Target, an HTH cro/C1-type domain-containing protein: MILKNRLKELRARDGLNQSELAKLAGVSRQSISLLERGEYTPSVIIAITIAQIFKEPVENVFSLVEEEE

Starting antibody Fv: VH: EVQLVQSGAEVKKPGASVKVSCKASGYTFRKYGVHWVRQAPGQGLEWIGGIFPRIDAAVYRRKFQGRVTMTADTSTSTVYMELSSLRSEDTAVYYCARALPAATLDVWGQGTLVTVSS VL: DVQVTQSPSSLSASVGDRVTITCRSSQSLTNDDGNDLLSWYLHKPGKAPQLLIYEASNRASGVPDRFSGSGSGTDFTLTISSLQPEDFATYYCMQTWDIPFTFGQGTKVEIK

Here is the predicted structure of the unmutated complex.
């Protein structure tokens, strides 16, 4: 199972850079960078917080996908 | 033509609040952030914060946290910045500016002079 | 906080001169996409600031060709290839790599 995210897409939609999203979410810019690159899995609190910032259901921002065989 | 038009000059006493408006036209208001920058007499430019109308959220420079509130009214394409507990050092020209990606400030309002004096 | 420092603080030059202004950041301004989050603004007394250069080297729309930006990472330069009478102003660099966003202290360019 791999966690996919739409952070880069949604930031572009809403006019935010990584540091602005990080400030709103209460995390470091580096954390947002790692998240977007798939190098960090957020806590459920952070994931829900980010989804609320974008005004999206959490499942529309983060999704679990099966690894290809 | 993209334009930002700000409200007129204000004279305030210490401890009061000021609310400056910034009316946007010529672009899709919800698509871009609006940032606020000020310049005190004899000083350089200072970033205050920014608001993102599509998500109704704002970020502020820490020194203004708790004294500044930015709001957006999509129906009038207008952003507001309210600064409370005014001090004499808050005397400045306040600018709003549209932010492109990476917070590039491409279009600026004409500025609003706020004077704080006893 | 990311600091940016301009040099010089002021200069005097003649019409036609080549002018360079430098901006140095306390850390790299290069983002994940390889873009440097440094912009340059022109500010004249009584007028709003005007964007000149974004992402270190891209000239904003309507800005004359005599203005150019260069550099990457921590060291950036604004160049005016042939100074014109309308170019007397204070110039600012601004980093938007991280909050709080910060301006340099400004460089005042005076024309004789």
């Amino acid at each position: 199972m791999i966690l996919k995210n739409r952070l880069k897409e949604l930031r572009a939609r809403d006019g935010l850079n990584q540091s602005e999203l990080a400030k709103l979410a209460g995390v470091s810019r580096q954390s947002i960078s790692l998240l977007e690159r798939g190098e960090y899995t957020p806590s459920v609190i952070i994931a829900i917080t980010i989804a609320q910032i974008f005004k999206e259901p959490v499942e529309n921002v983060f999704s679990l996908v099966e690894e290809e065989e | 033509e993209v334009q930002l038009v700000q409200s007129g000059a204000e004279v305030k006493k210490p401890g009061a609040s000021v609310k400056v408006s910034c009316k946007a036209s010529g672009y899709t208001f919800r698509k871009y952030g609006v940032h606020w920058v000020r310049q005190a007499p004899g000083q350089g430019l200072e970033w205050i914060g920014g608001i993102f109308p599509r998500i109704d959220a704002a970020v502020y420079r820490r020194k203004f946290q708790g004294r500044v509130t930015m709001t957006a009214d999509t129906s009038t394409s207008t952003v507001y910045m309210e600064l409370s507990s005014l001090r004499s050092e808050d005397t400045a020209v306040y600018y709003c500016a549209r932010a492109l990606p990476a917070a590039t400030l491409d279009v600026w309002g004409q500025g609003t002079l706020v004077t704080v004096s006893s | 906080d990311v600091q940016v420092t301009q040099s010089p603080s002021s200069l005097s030059a003649s019409v036609g001169d080549r002018v360079t202004i430098t901006c140095r950041s306390s850390q790299s301004l290069t983002n994940d996409d390889g873009n440097d989050l440094l912009s340059w603004y022109l500010h004249k007394p009584g007028k709003a600031p005007q964007l000149l250069i974004y992402e270190a080297s891209n000239r904003a729309s309507g800005v004359p060709d005599r203005f150019s930006g260069s550099g990457s990472g921590t060291d950036f330069t604004l160049t005016i290839s042939s100074l014109q009478p309308e170019d007397f102003a204070t110039y600012y660099c601004m980093q938007t790599w991280d909050i709080p966003f910060t301006f340099g202290q400004g460089t005042k360019v005076e024309i004789k």

The site centres on the target's stretch from Arg13 to Leu24, where a short loop, Gly15 to Asn17, joins two helices. Lys8, Arg29, Ser33, Glu36, Arg37 and Phe54 of the target lie around it. Binder residues are marked heavy or light, and unmarked residues belong to the target. Numbering runs sequentially along each chain and follows no antibody scheme. All structures and effects on binding described here are computed, and none is measured in a laboratory.

## Heavy R54K

Heavy Arg54, in CDR-H2, forms a salt bridge with Asp14 and rests against both it and the like-charged Arg13. Predicted binding strength for the R54K mutant is about level with that of the starting design, which is retained.

Lysine still touches Asp14, but has neither the salt bridge nor the close approach to Arg13. Losing an attraction and a repulsion together may leave little net effect.

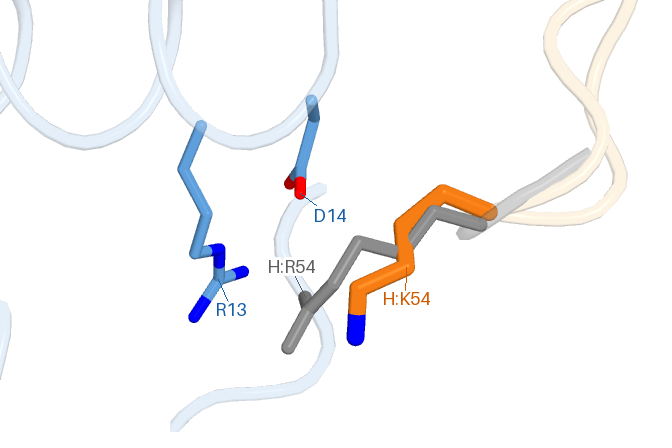
Heavy R54K beside target Arg13 and Asp14, with the old side chain in gray, the new one in orange and target residues in blue. Dashes in these pictures mark polar contacts in a single prediction; some don't hold up in repeat predictions, and the text doesn't count them.

## Light D32L

Light Asp32, in CDR-L1, hydrogen bonds to Gln18 and Ser33 and forms a salt bridge with Arg37, though it also lies near the negative Glu36. Compared with the starting design, D32L is predicted to reduce affinity, and it is dropped.

Leucine lies against Ser33, Leu34 and Arg37 but makes none of the polar bonds. The neighbouring salt bridge from light Asp33 to Lys8 also disappears. Nonpolar contact seems a poor substitute for this network.

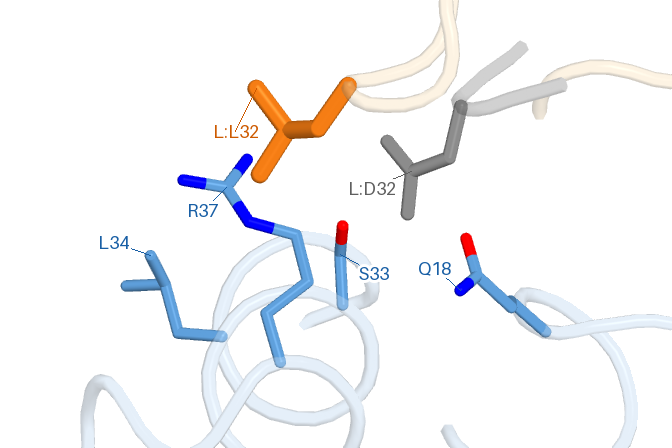
Light D32L with target Gln18, Ser33, Leu34 and Arg37.

## Light I99T

Light Ile99, in CDR-L3, sits against Glu20 and Lys23 and has a backbone hydrogen bond with Ser19. Carrying I99T, the binder is expected to attach far less firmly than the starting design, so isoleucine stays.

The mutant cannot be placed reliably on the target, leaving its contacts unknown. Threonine is branched like isoleucine but smaller and polar, and its hydroxyl may sit badly against the carbon portions of the target's side chains.

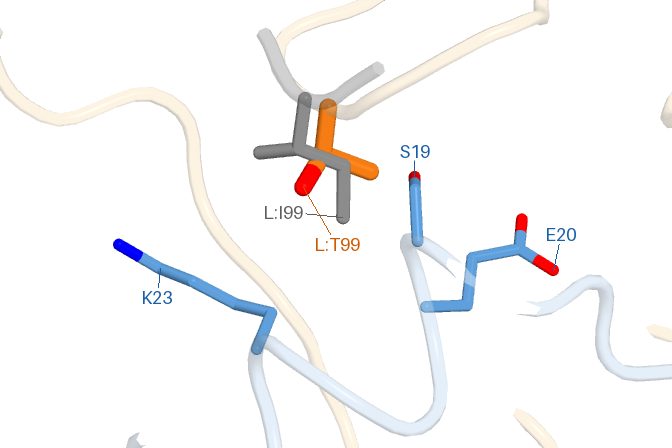
Light I99T laid onto the earlier design's pose, with target Ser19, Glu20 and Lys23.

## Light W97F

Light Trp97, in CDR-L3, lays its ring against Arg29. Modelled binding strength for the W97F mutant is higher than for the starting design, making it the best design so far.

Phenylalanine keeps the contact, and light Asp98 now reaches Arg29 too. An aromatic face suits arginine's flat, charged end, and the smaller ring may leave room for its neighbour to approach.

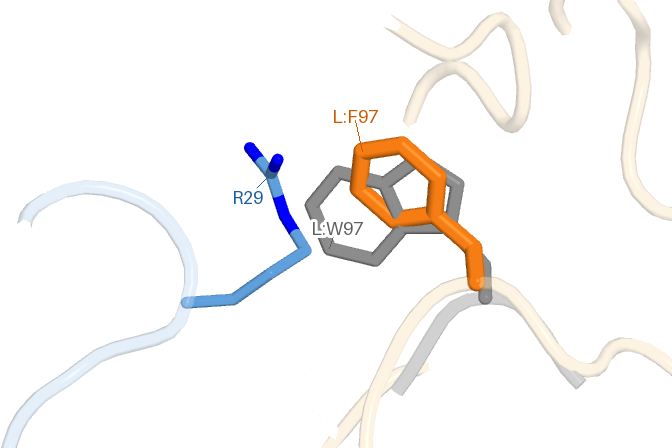
Light W97F next to target Arg29.

## Light T30I

Light Thr30, in CDR-L1, has no consistent contact with the target. Compared with the best design so far, T30I is predicted to enhance affinity, and it is carried forward.

Isoleucine makes no lasting contact either, so the interface does not explain the gain.

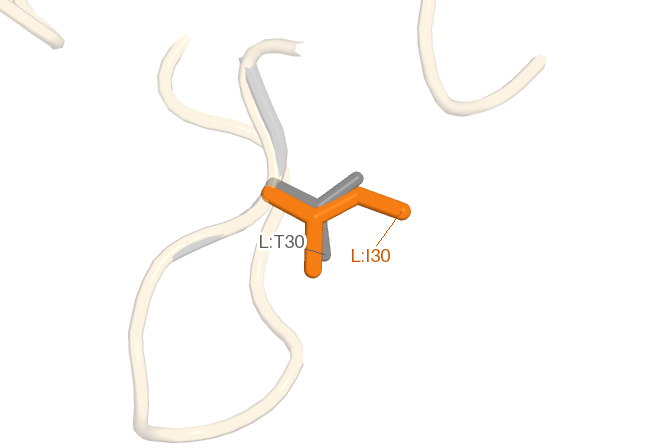
Light T30I, with no target residue close enough to draw.

## Heavy F52Y

Heavy Phe52, in CDR-H2, covers Gly15, Leu16 and Glu20. With F52Y, the binder is expected to hold about as firmly as the best design so far, and the change is not kept.

Tyrosine stays against Leu16 and Glu20 and adds a hydrogen bond to Glu20, but loses Gly15. The new bond may only offset that loss and the cost of taking a hydroxyl out of water.

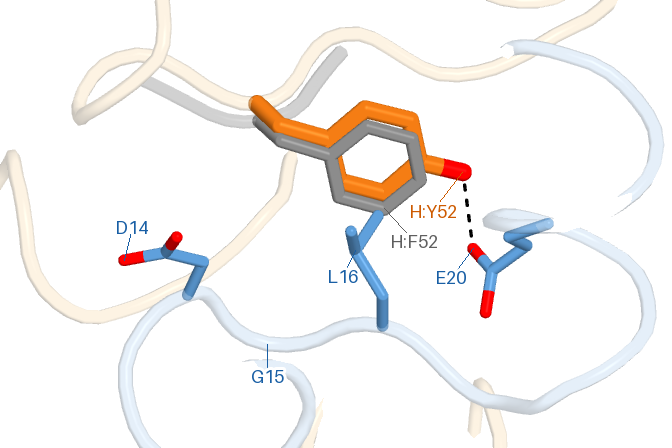
Heavy F52Y among target Asp14, Gly15, Leu16 and Glu20.

## Light I99L

In the best design so far, light Ile99 touches Ser19, Glu20 and Lys23 and retains its backbone hydrogen bond with Ser19. Computed binding strength for the I99L mutant is roughly unchanged, so isoleucine remains.

Leucine meets the same three residues, although the backbone bond is lost, as is a hydrogen bond from light Asp98 to Ser19. Nonpolar coverage appears to matter more here than either bond.

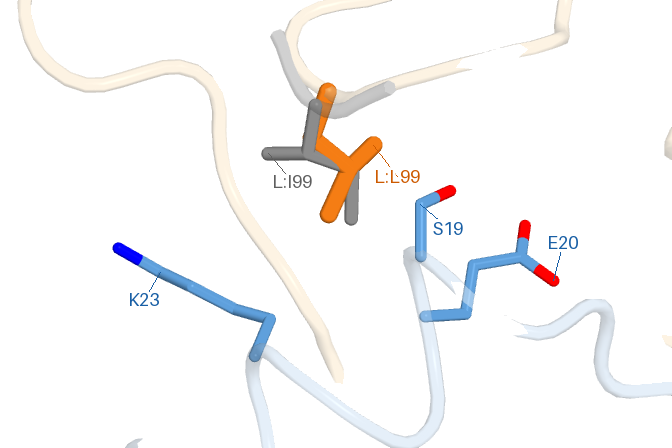
Light I99L with target Ser19, Glu20 and Lys23.

## Heavy A58S

Heavy Ala58, in CDR-H2, only grazes Leu24. A58S is predicted to leave affinity about where it is in the best design so far, and it is not adopted.

Serine is just as marginal to the interface, which probably explains why one small side chain serves as well as the other.

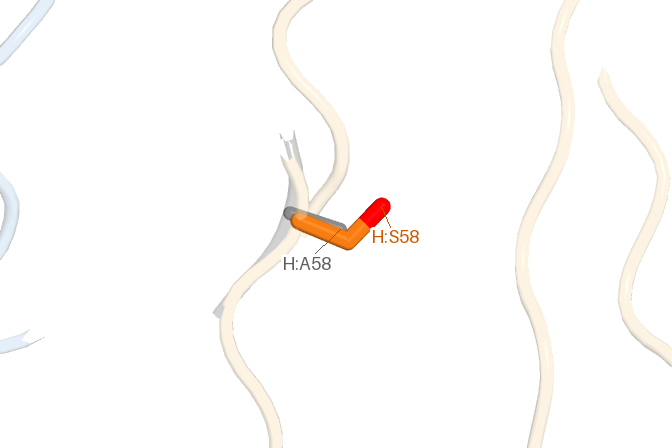
Heavy A58S, with no target residue near enough to be shown.

## Light F101H

Light Phe101, in CDR-L3, rests against Glu20. Carrying F101H, the binder is expected to attach more firmly, and this mutant becomes the best design so far.

Histidine keeps the contact and adds a hydrogen bond to Glu20. Meanwhile, heavy His35 loses its own bond to Glu20, and light Asp98 lets go of Ser19 and Arg29. A ring that can donate a hydrogen bond plausibly suits the carboxylate well enough to outweigh these losses.

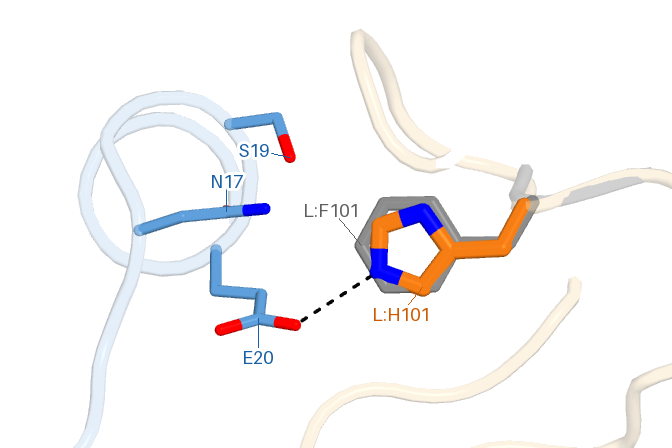
Light F101H with target Asn17, Ser19 and Glu20.

## Light D33T

Light Asp33, in CDR-L1, forms a salt bridge with Lys8. Predicted binding strength for the D33T mutant is lower than for the best design so far, so aspartate stays.

Threonine scarcely reaches Lys8 and has no charge to pair with it. The missing salt bridge is the likely cause.

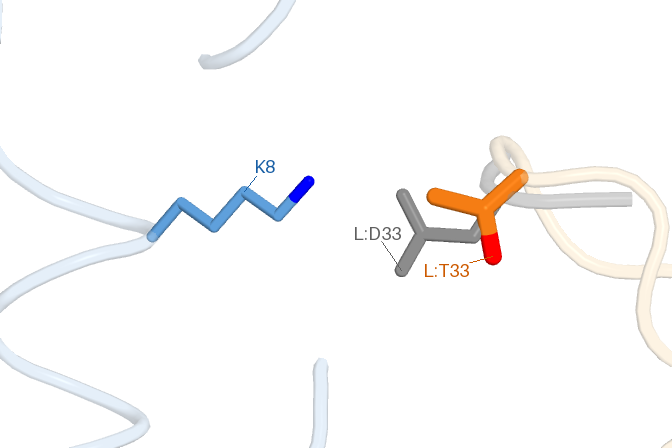
Light D33T beside target Lys8.

## Heavy H35E

Heavy His35, in CDR-H1, now makes only faint contact with Glu20. Compared with the best design so far, H35E is predicted to reduce affinity sharply, and it is discarded.

Glutamate puts a negative charge close to Glu20. Light His101 no longer packs against that residue, and light Ile99 loses Lys23. Repulsion between the carboxylates probably unsettles this part of the interface.

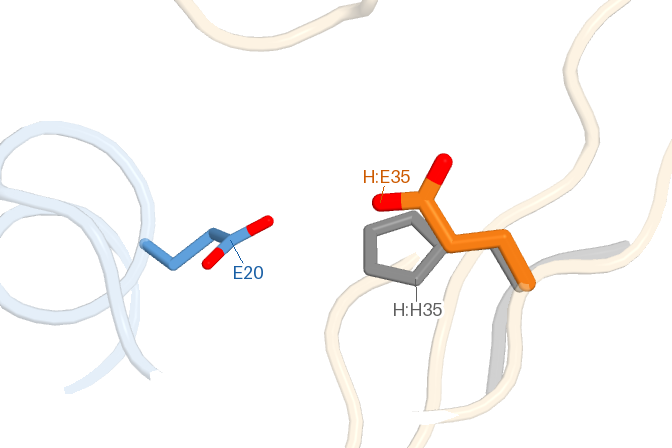
Heavy H35E beside target Glu20.

## Heavy G33E

Heavy Gly33, in CDR-H1, just brushes Gly15. With G33E, the binder is expected to hold far less firmly than the best design so far, and glycine is retained.

The prediction gives no dependable arrangement of the complex from which to read contacts. Glutamate may crowd the target's loop, bring unwelcome charge toward Glu20, or both.

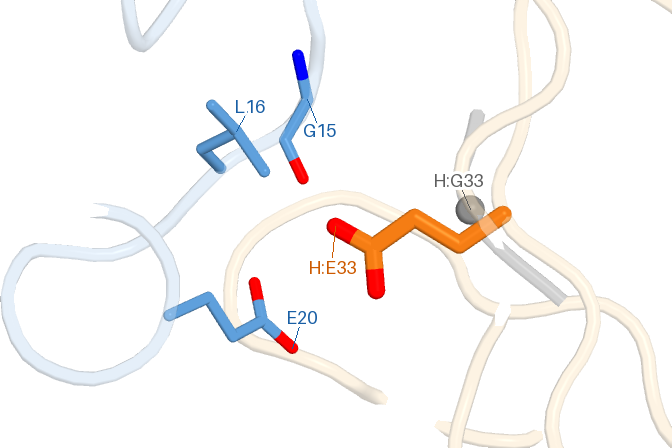
Heavy G33E with target Gly15, Leu16 and Glu20.

## Heavy A58L + light F97W

Heavy Ala58 lies at the fringe of Leu24, while light Phe97, here returned to tryptophan, rests on Arg29. Modelled binding strength for heavy A58L + light F97W is far lower than for the best design so far, and neither change is kept.

Leucine still hardly meets Leu24. Tryptophan contacts Arg29 and gains backbone hydrogen bonds with Ser19 and Arg29. Elsewhere, heavy Val59 picks up Glu20 and heavy Ile55 loses Leu16. The earlier W97F result suggests that tryptophan accounts for some of the drop. Leucine may also disturb CDR-H2, but its share is not isolated.

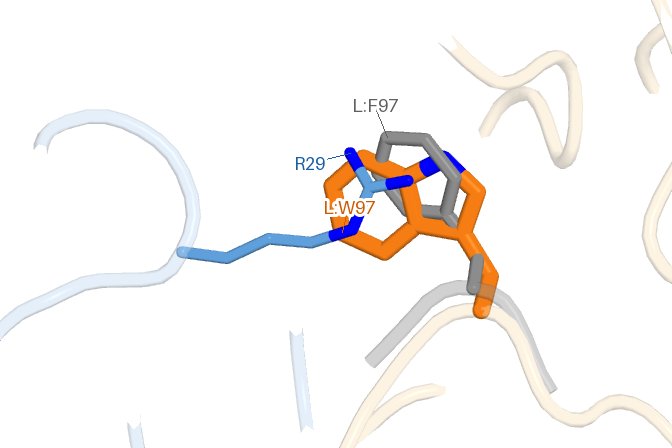
Light F97W next to target Arg29.

## Heavy R30T + R54G

Heavy Arg30, in CDR-H1, has no stable target contact, while heavy Arg54 pairs with Asp14 and lies against the positive Arg13. Compared with the best design so far, R30T + R54G is predicted to enhance affinity, and both changes are carried forward.

Heavy Thr30 skims Arg13 and Asp14, and heavy Gly54 only just reaches Asp14, so the salt bridge is gone. Less positive charge near Arg13 may help, as may glycine's backbone freedom. Neither change is tested alone, so the gain belongs to the pair.

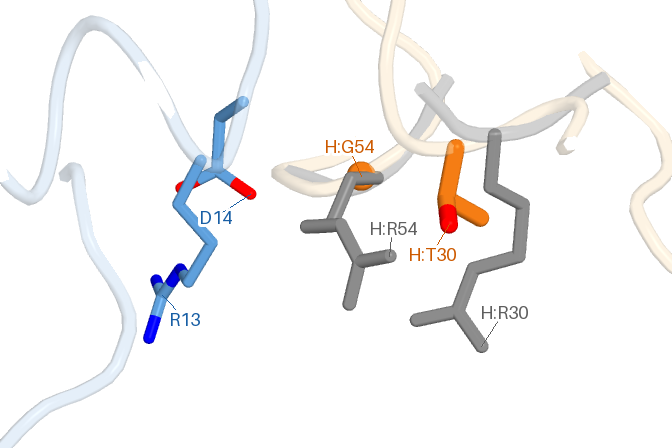
Heavy R30T + R54G with target Arg13 and Asp14.

## Light I99V

Light Ile99 lies across Ser19, Glu20 and Lys23. Carrying I99V, the binder is expected to attach about as firmly as the best design so far, which stays as it is.

Valine keeps all three contacts. Since it is close to threonine in size and shape, the large predicted loss with I99T more likely reflects polarity than size, although the two mutants have different backgrounds.

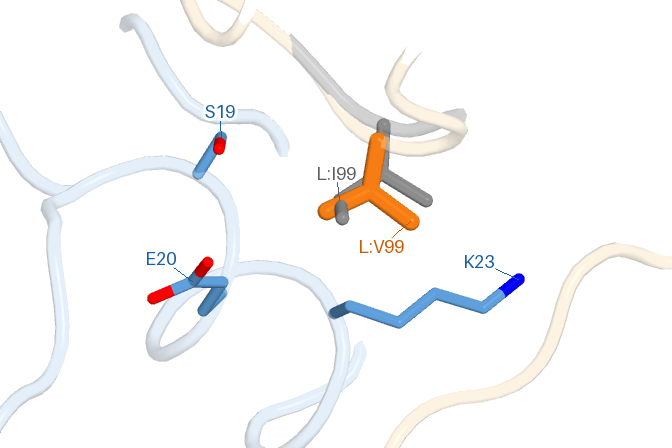
Light I99V with target Ser19, Glu20 and Lys23.

## The resulting design

The best design overall carries heavy R30T + R54G and light T30I + W97F + F101H. It is predicted to bind far better than the starting design, and its interface is modelled with confidence.

Final Fv: VH: EVQLVQSGAEVKKPGASVKVSCKASGYTFTKYGVHWVRQAPGQGLEWIGGIFPGIDAAVYRRKFQGRVTMTADTSTSTVYMELSSLRSEDTAVYYCARALPAATLDVWGQGTLVTVSS VL: DVQVTQSPSSLSASVGDRVTITCRSSQSLINDDGNDLLSWYLHKPGKAPQLLIYEASNRASGVPDRFSGSGSGTDFTLTISSLQPEDFATYYCMQTFDIPHTFGQGTKVEIK

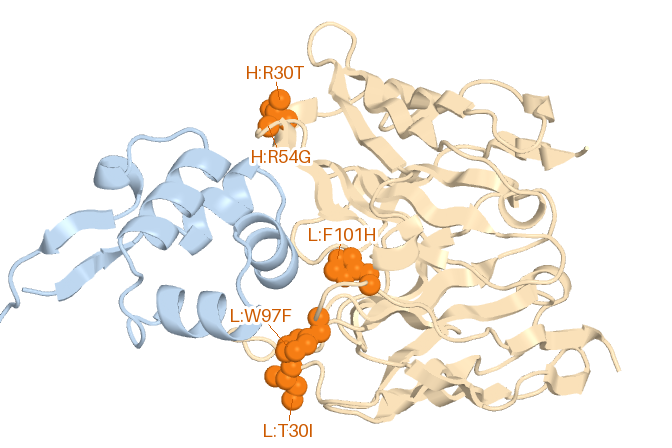
The whole final complex, with the target in pale blue, the binder in pale orange and side chains that differ from the start as orange spheres.

## What this target wants from a binder

Around Glu20, the predictions favor nonpolar packing together with a well-placed hydrogen bond donor. Histidine at light 101 supplies the donor, while light 99 does equally well with isoleucine, leucine or valine. Heavy 52 accepts phenylalanine or tyrosine. Against Arg29, light 97 fares better with phenylalanine than tryptophan.

On the polar flank, the predictions favor aspartate at light 32, bonding to Gln18 and Ser33, and at light 33, pairing with Lys8. They also favor replacing the arginines at heavy 30 and 54 together with threonine and glycine, and prefer isoleucine at light 30 for no evident structural reason.

Other contacts in the final model come from positions that are not varied. Heavy Ile55 covers Asp14, Leu16, Ile53 and Phe54, heavy Ala57 and heavy Val59 meet Leu24, and heavy Pro101 and light Thr96 hold Asn17 through backbone hydrogen bonds.

The predictions weigh most heavily against glutamate at heavy 33 or 35, polar threonine at light 99, and leucine at heavy 58 combined with tryptophan at light 97. They also disfavor trading the aspartates at light 32 and 33 for leucine and threonine, respectively.